# Substitutions in a minibinder against a bacterial RES family NAD+ phosphorylase

The target is a bacterial NAD+ phosphorylase of the RES family, or possibly one domain of it. The site combines a helical surface, an exposed strand and the loops around them, and the binder is a miniprotein of 70 residues.

Target sequence: MHDPSQWIDPLGLQGCKPAGKKISMRAYRYEMPERFDTTWDAHEWNVAARHRYTKKGLGGVYGADSPATALAEVTHWDVDLSTRELISKDVTLNNVLDLTDPSVRKQTAAAMDMPFTLEDITGNNYEYTHKLGDWASQNGYDGILAPSARNPDGANLISFGGF

Starting binder sequence: QKLTKEARERLQVLLSLFDAVFKNGNIVPDGKRMKITFVFQGKDWISFVSPEALAELYDLSEAVKRRLAQ

Predicted complex (target, then binder):
């Protein structure tokens, strides 16, 4: 059902959502050997976990942009690494919402009518980032490139459909 | 190339993690992998990585030092 009052733009602004970006990179994850075959896919156990940008049930696979980012993330979350190995995969996504770019963050905030700061998306409150994940998935992006909360020079690539 | 106070603080925590690995940790071969043991934030850690990932981790640790020197 379409509600015209929800799409009216009284200021006449157009084309608010940012263009997606093609991203090719080597993605890094810590994973148990018995899950190496499936860890890059949007499996139920990837989807069931609570993540910064994806609530339970949204489906998303996270890959760090480097070993440094991966290690920083897992030590912050106190993940048991004794049964895991740092693995990598060369991945490509074709329509990524690049939240590492300040102009993209500004355009996204305007398109969602939801102001947010870099601190809002790198902090401990996931309300903003869950809304961003839902919005991006619903608006045709295949993933998000997000600044790392643990490595200020690093990023995580989130794929809604897996790698 | 300005760092906010918050970004500098987070990079300093990250450097302390790298120092826990490279200065005070133990790195030994484990088959085709490297086994890294270290103490960080009061906990004992074991991490398994490829030699290639370890080399990249070291290079990135040096990059963090350079970033903090600015």
């Amino acid at each position: 059902m379409h509600d015209p009052s929800q799409w009216i733009d009284p200021l006449g602004l157009q084309g608010c959502k940012p263009a997606g970006k093609k991203i090719s990179m080597r993605a890094y994850r810590y994973e148990m050997p018995e899950r190496f075959d499936t860890t890059w896919d949007a499996h139920e156990w990837n989807v069931a976990a609570r993540h910064r940008y994806t609530k339970k049930g949204l489906g998303g696979v996270y890959g760090a942009d480097s070993p440094a980012t991966a290690l920083a993330e897992v030590t912050h979350w106190d993940v048991d690494l004794s049964t895991r190995e740092l693995i990598s995969k060369d991945v490509t996504l074709n329509n990524v919402l690049d939240l590492t770019d300040p102009s993209v963050r500004k355009q996204t905030a305007a398109a969602m009518d939801m102001p947010f700061t870099l601190e809002d998306i790198t902090g401990n409150n996931y309300e903003y980032t869950h809304k961003l994940g839902d919005w991006a998935s619903q608006n045709g992006y295949d993933g998000i490139l997000a600044p790392s909360a643990r490595n200020p020079d690093g990023a995580n690539l989130i794929s809604f459909g897996g790698f | 190339q300005k760092l906010t106070k918050e970004a500098r603080e987070r990079l300093q925590v990250l450097l302390s993690l790298f120092d826990a690995v490279f200065k005070n940790g133990n790195i030994v071969p484990d088959g085709k992998r490297m086994k890294i043991t270290f103490v960080f934030q009061g906990k004992d850690w074991i991490s398994f990585v490829s030699p290639e990932a370890l080399a990249e981790l070291y290079d990135l640790s040096e990059a963090v030092k350079r970033r903090l020197a600015q």

All structures and binding effects described here come from computation, and none has been measured.

In the starting model, the binder's two helices lie against the target helix bearing P67, A68, L71 and A72, and reach the target loop from A149 to D153. The binder's second and third strands face target residues from T75 to L86. Each variant is compared with the template, meaning the best design so far, which at first is the starting sequence.

## L14I

With L14I, in the binder's first helix, computed binding goes down sharply. The original leucine rests against target N151, while the variant cannot be placed on the target with confidence. The two side chains are equal in size, but isoleucine branches next to the backbone, so the likely problem is shape, either against the target loop or within the binder's helix.

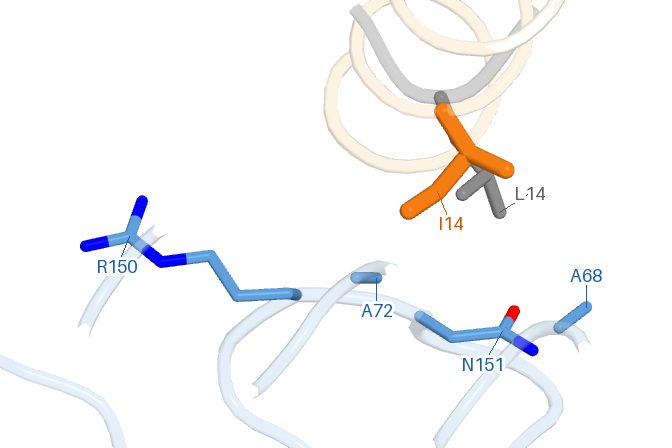
L14I, with the old side chain in gray, the new one in orange, and target A68, A72, R150 and N151 in blue. These views use one predicted model apiece and draw its polar contacts as dashes; a bond that most other predictions lack is treated as absent in the text.

## L17M

One turn along the same helix, L17M greatly decreases predicted affinity. Leucine makes hydrophobic contact with target L71 and A72, and no reliable model of the complex emerges with methionine. Although also nonpolar, methionine is longer and more flexible, and it may fill this space less snugly.

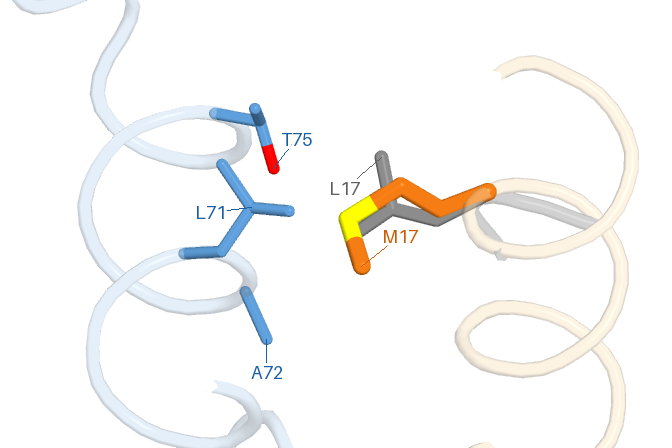
L17M near target L71, A72 and T75, with the variant superimposed on the template's pose.

## R33Y

The substitution R33Y, in the binder's second strand, brings computed binding far down. Arginine lies along target E85 and forms a salt bridge with it. Tyrosine still touches E85 and hydrogen bonds to it, but the charge pairing is gone, and binder F48 also loses contact with target S82. A neutral hydrogen bond appears to be a poor replacement for this salt bridge.

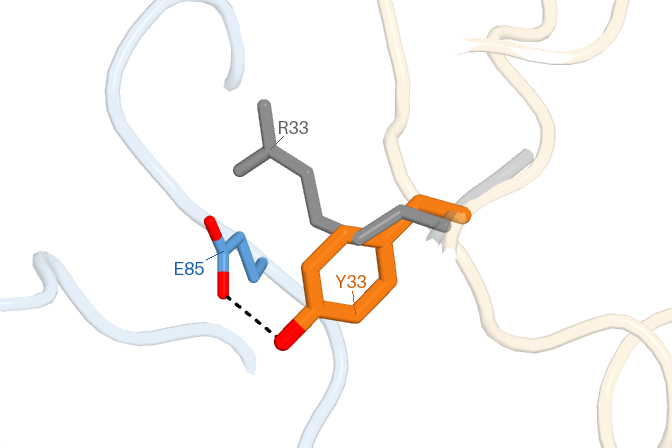
R33Y beside target E85.

## F48W

Predicted affinity is essentially unchanged by F48W, in the binder's third strand, and the template keeps phenylalanine. Either ring sits against target S82 and E85, and the main chain hydrogen bonds to that of target L86 in both designs. The larger ring finds no new partner, while binder R33 loses its close packing against E85.

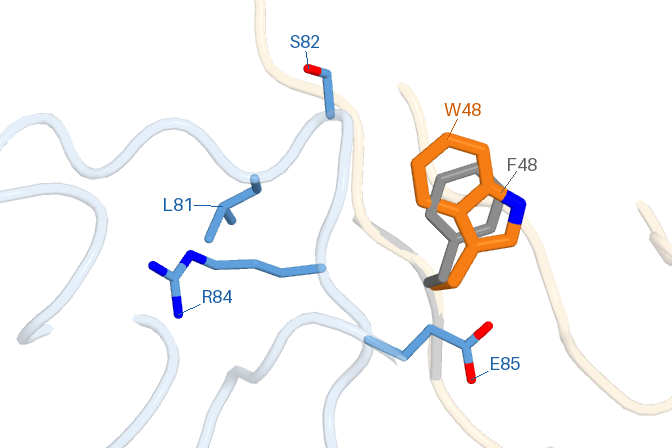
F48W with target L81, S82, R84 and E85.

## R67E

Reversing a charge in the binder's second helix with R67E causes a large decrease in predicted affinity. Arginine forms a salt bridge with target D153, whereas the variant has no dependable bound arrangement. Glutamate would bring one carboxylate toward another, probably turning attraction into repulsion.

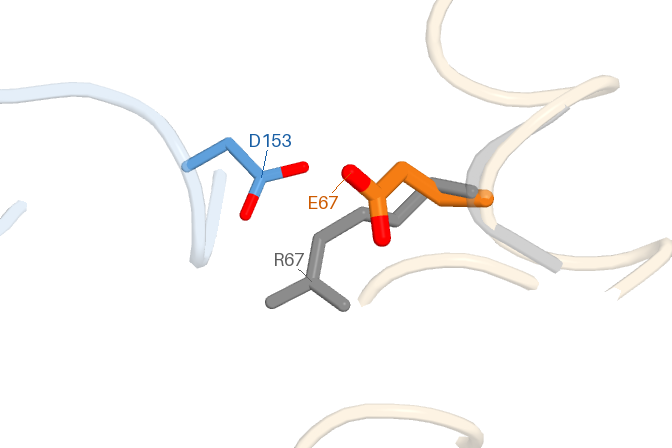
R67E and target D153, with the variant overlaid on the template's pose.

## A53I

Computed binding goes up with A53I, in the binder's second helix. Alanine only grazes target P67 and L86. Isoleucine packs against both and reaches target Y28 and I87 as well, while binder L60 gains a contact with target P67.

These target residues form a largely hydrophobic patch where helix and strands meet. The larger side chain plausibly fills space that a methyl group leaves open, burying more nonpolar surface. This variant becomes the template.

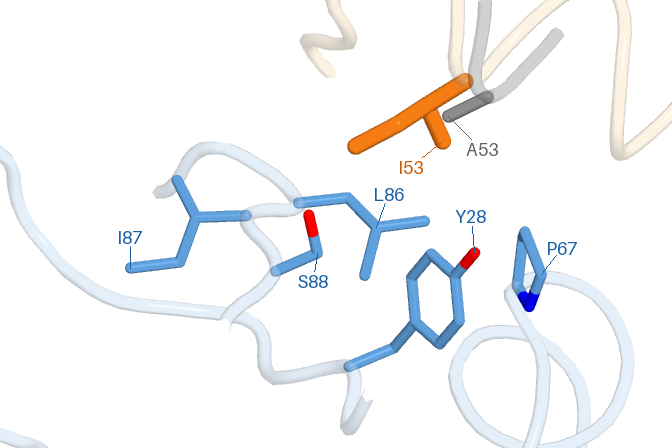
A53I among target Y28, P67, L86, I87 and S88.

## L60N

Further along the second helix, L60N increases predicted affinity over the A53I template. Leucine leans on target P67 and A68. Asparagine gives up P67, stays against A68 and adds a hydrogen bond to the A68 backbone.

Main-chain groups near the start of a helix often lack partners within it, which may be why a short polar side chain suits this spot. The template now carries A53I+L60N.

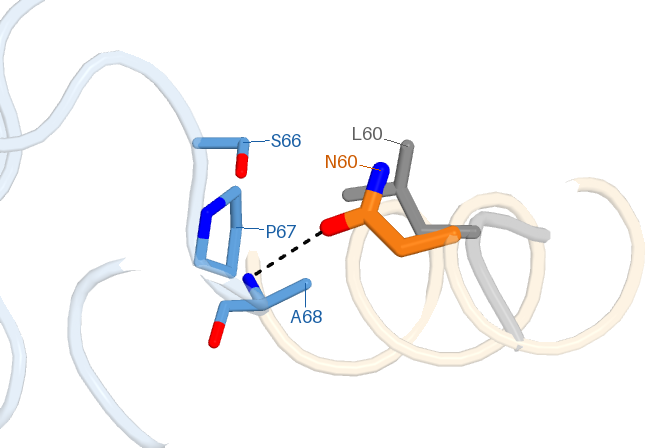
L60N next to target S66, P67 and A68.

## W45T

In the binder's third strand, W45T leaves computed binding about level and is not carried forward. Tryptophan spreads across target T75, D78 and L81. Threonine retains only L81, and binder F40 loses its contact with T75 too. That so much packing can go at little cost suggests that the large ring contributes less than its size implies.

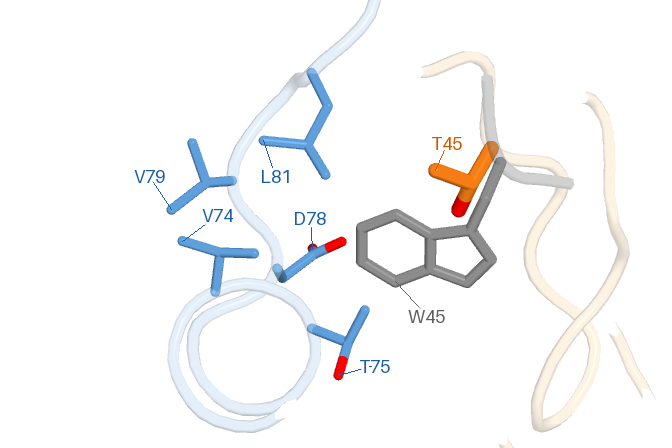
W45T facing target V74, T75, D78, V79 and L81.

## W45Y

At the same position, W45Y makes no appreciable difference to predicted affinity, so tryptophan stays. Tyrosine keeps the contacts with target T75 and L81, loses D78 and hydrogen bonds to the T75 backbone. Binder F38 also settles against T75. These gains and losses may roughly cancel, or the position may simply matter little.

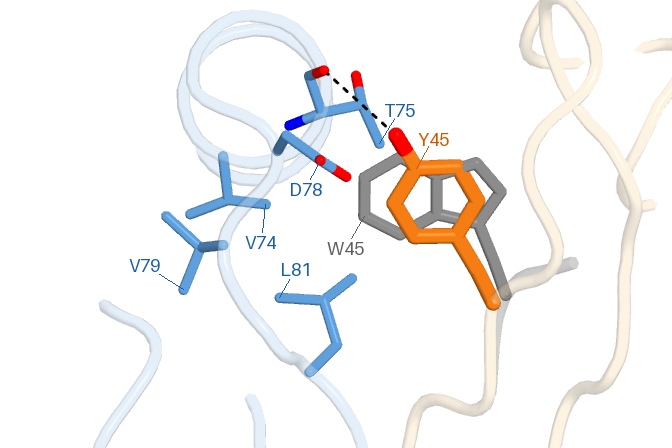
W45Y alongside target V74, T75, D78, V79 and L81.

## N60D

Computed binding holds steady with N60D, and the template retains asparagine in its second helix. Aspartate has nearly the same shape, and it preserves both the packing against target A68 and the hydrogen bond to its backbone. Taken with the leucine comparison, this suggests that a short hydrogen-bonding side chain matters more here than whether it is neutral or acidic.

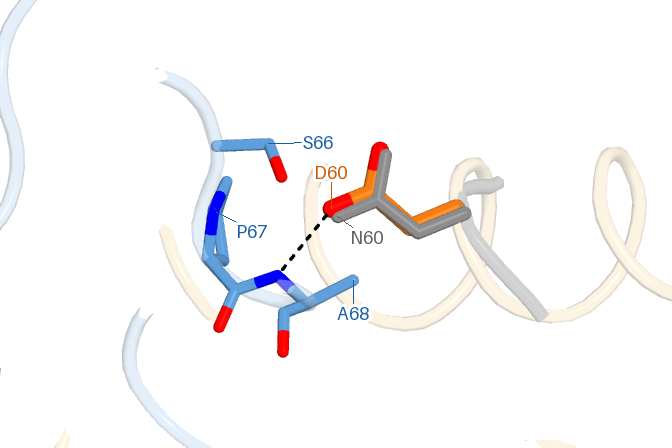
N60D with target S66, P67 and A68.

## L57F

Predicted affinity decreases when L57F puts an aromatic ring in the binder's second helix. In the template, leucine contacts target P67 and L71. Phenylalanine keeps both and adds A68, so the contacts alone do not account for the decline. The rigid ring may be awkward to fit between the helices, and leucine is retained.

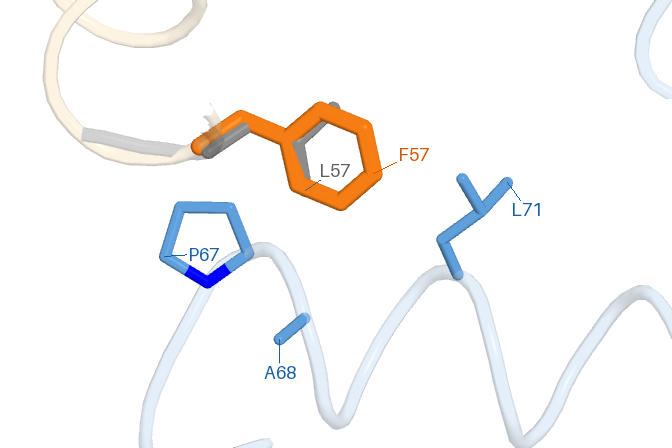
L57F against target P67, A68 and L71.

## K43V

The third-strand substitution K43V sends computed binding steeply down. Lysine lies against target D78 and forms a salt bridge with it, while the valine variant's placement on the target is uncertain. Valine generally suits strands, but it lacks both the reach and the positive charge that this interaction seems to need.

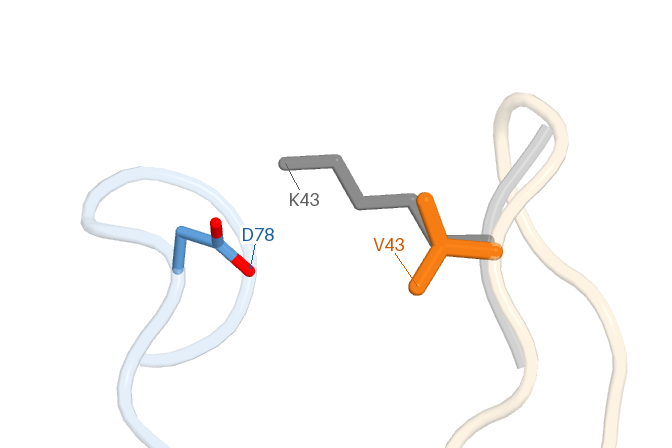
K43V near target D78, with the variant placed in the template's pose.

## R10A

Trimming a first-helix side chain with R10A leaves predicted affinity much as it was, and the template is unchanged. Arginine hydrogen bonds to the backbone of target A149 and touches P152, whereas alanine keeps only the P152 contact. The hydrogen bond apparently brings little net benefit, perhaps because it requires holding a long, well-solvated side chain still.

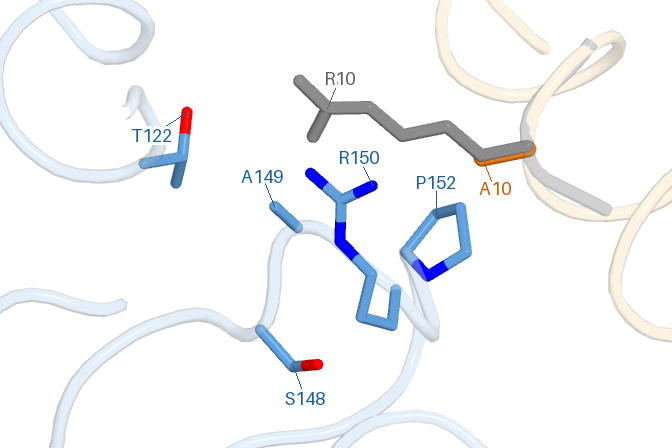
R10A with target T122, S148, A149, R150 and P152.

## E56L

There is no clear shift in computed binding with E56L, in the binder's second helix, so glutamate remains. Both side chains rest against target Y28 and P67, but only glutamate hydrogen bonds to Y28. Either that bond adds little, or leucine's extra nonpolar surface makes up for its loss.

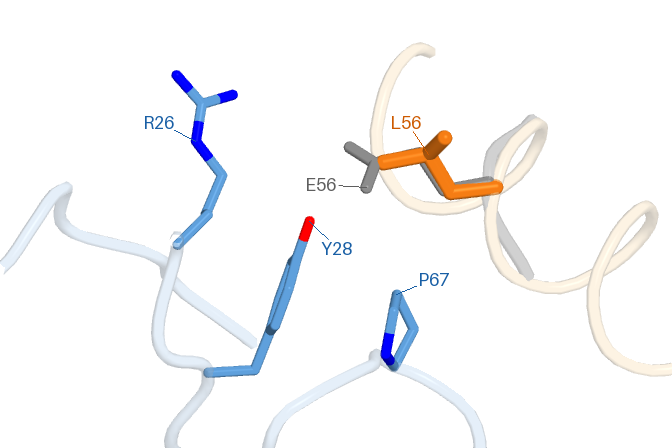
E56L beside target R26, Y28 and P67.

## F38Y

Adding a hydroxyl through F38Y, in the binder's second strand, decreases predicted affinity. Phenylalanine makes only glancing contact with target L71 and T75, and tyrosine is similarly peripheral while also brushing L81. These contacts offer no clear explanation. One possibility is that the hydroxyl sits in a partly buried space without a good partner.

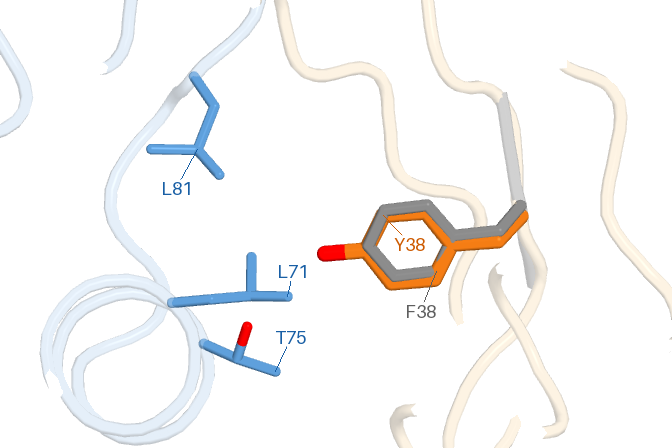
F38Y near target L71, T75 and L81.

## K43H

With K43H, in the third strand, predicted affinity decreases greatly. Lysine's salt bridge to target D78 disappears, and histidine scarcely reaches that residue. Histidine is polar, but it is shorter and mostly uncharged at neutral pH. Together with the valine variant, this points to a need for a long, positively charged side chain.

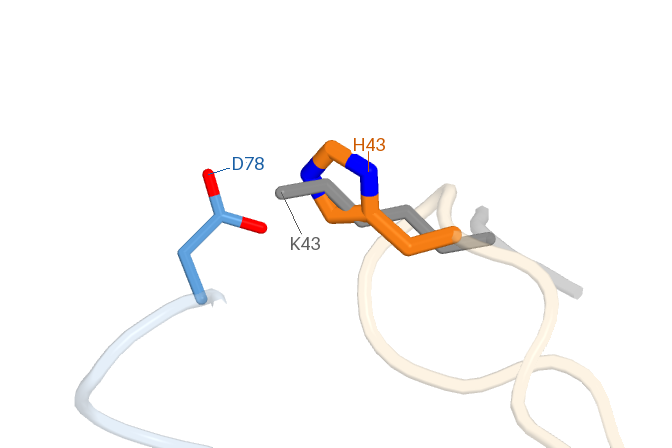
K43H opposite target D78.

## W45R

Computed binding stays about the same with W45R, which is not adopted. Arginine keeps tryptophan's contact with target T75, loses L81 and forms a salt bridge with D78. Binder K43 already pairs with D78 in the template, so another positive charge may have little to add. The similar results with threonine and tyrosine also suggest that this third-strand position is tolerant.

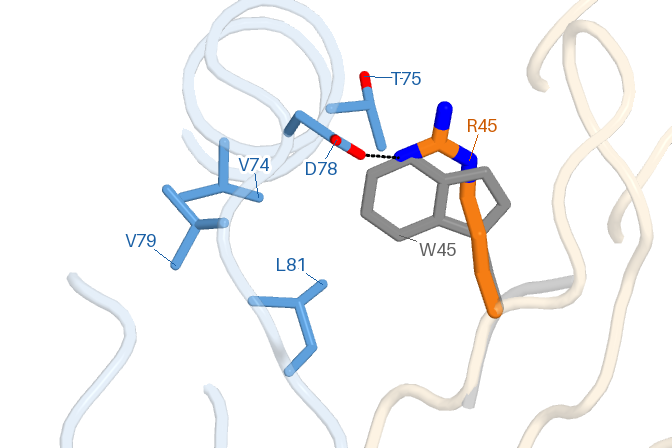
W45R with target V74, T75, D78, V79 and L81.

## R67M

Near the end of the binder's second helix, R67M makes computed binding go down. Methionine lies against target D153 as arginine does, but it cannot form the salt bridge, and binder A7 loses contact with target P152. The setback is milder than that of R67E on the earlier template, consistent with a preference for positive over neutral, and neutral over negative.

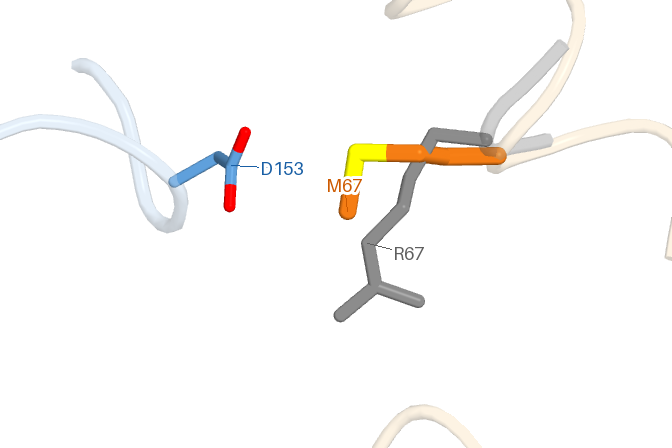
R67M beside target D153.

## The resulting design: A53I+L60N

The best design overall carries A53I+L60N. Its predicted affinity is far higher than that of the starting binder, and its interface is modelled with confidence.

Final binder sequence: QKLTKEARERLQVLLSLFDAVFKNGNIVPDGKRMKITFVFQGKDWISFVSPEILAELYDNSEAVKRRLAQ

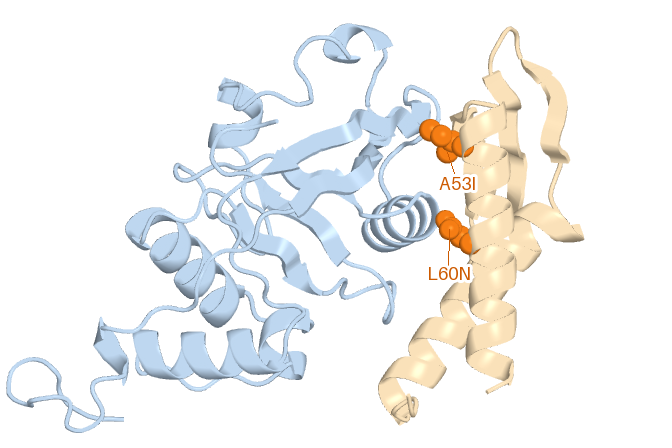
The whole final complex, with the target in pale blue, the binder in pale orange, and the side chains introduced by A53I+L60N as orange spheres.

## What this target wants from a binder

The predictions favor a binder that fills the hydrophobic patch formed by target Y28, P67, L86 and I87, as isoleucine does at binder position 53. At binder position 60 they favor a short polar side chain, asparagine or aspartate, that hydrogen bonds to the backbone of target A68. They also favor long, positively charged side chains opposite the site's acidic residues: binder R33 at target E85, binder K43 at target D78, and binder R67 at target D153. Every tested replacement at these charged positions lowers computed binding.

Shape appears to matter at binder positions 14, 17 and 57, where leucine is preferred to isoleucine, methionine and phenylalanine, respectively. Binder positions 10, 45, 48 and 56 accept the alternatives tried with little predicted effect, and either aromatic ring at 48 preserves the main-chain pairing with target L86. The changes to avoid, according to the predictions, are removing or reversing the paired positive charges, reshaping those leucines, and adding a hydroxyl to binder F38.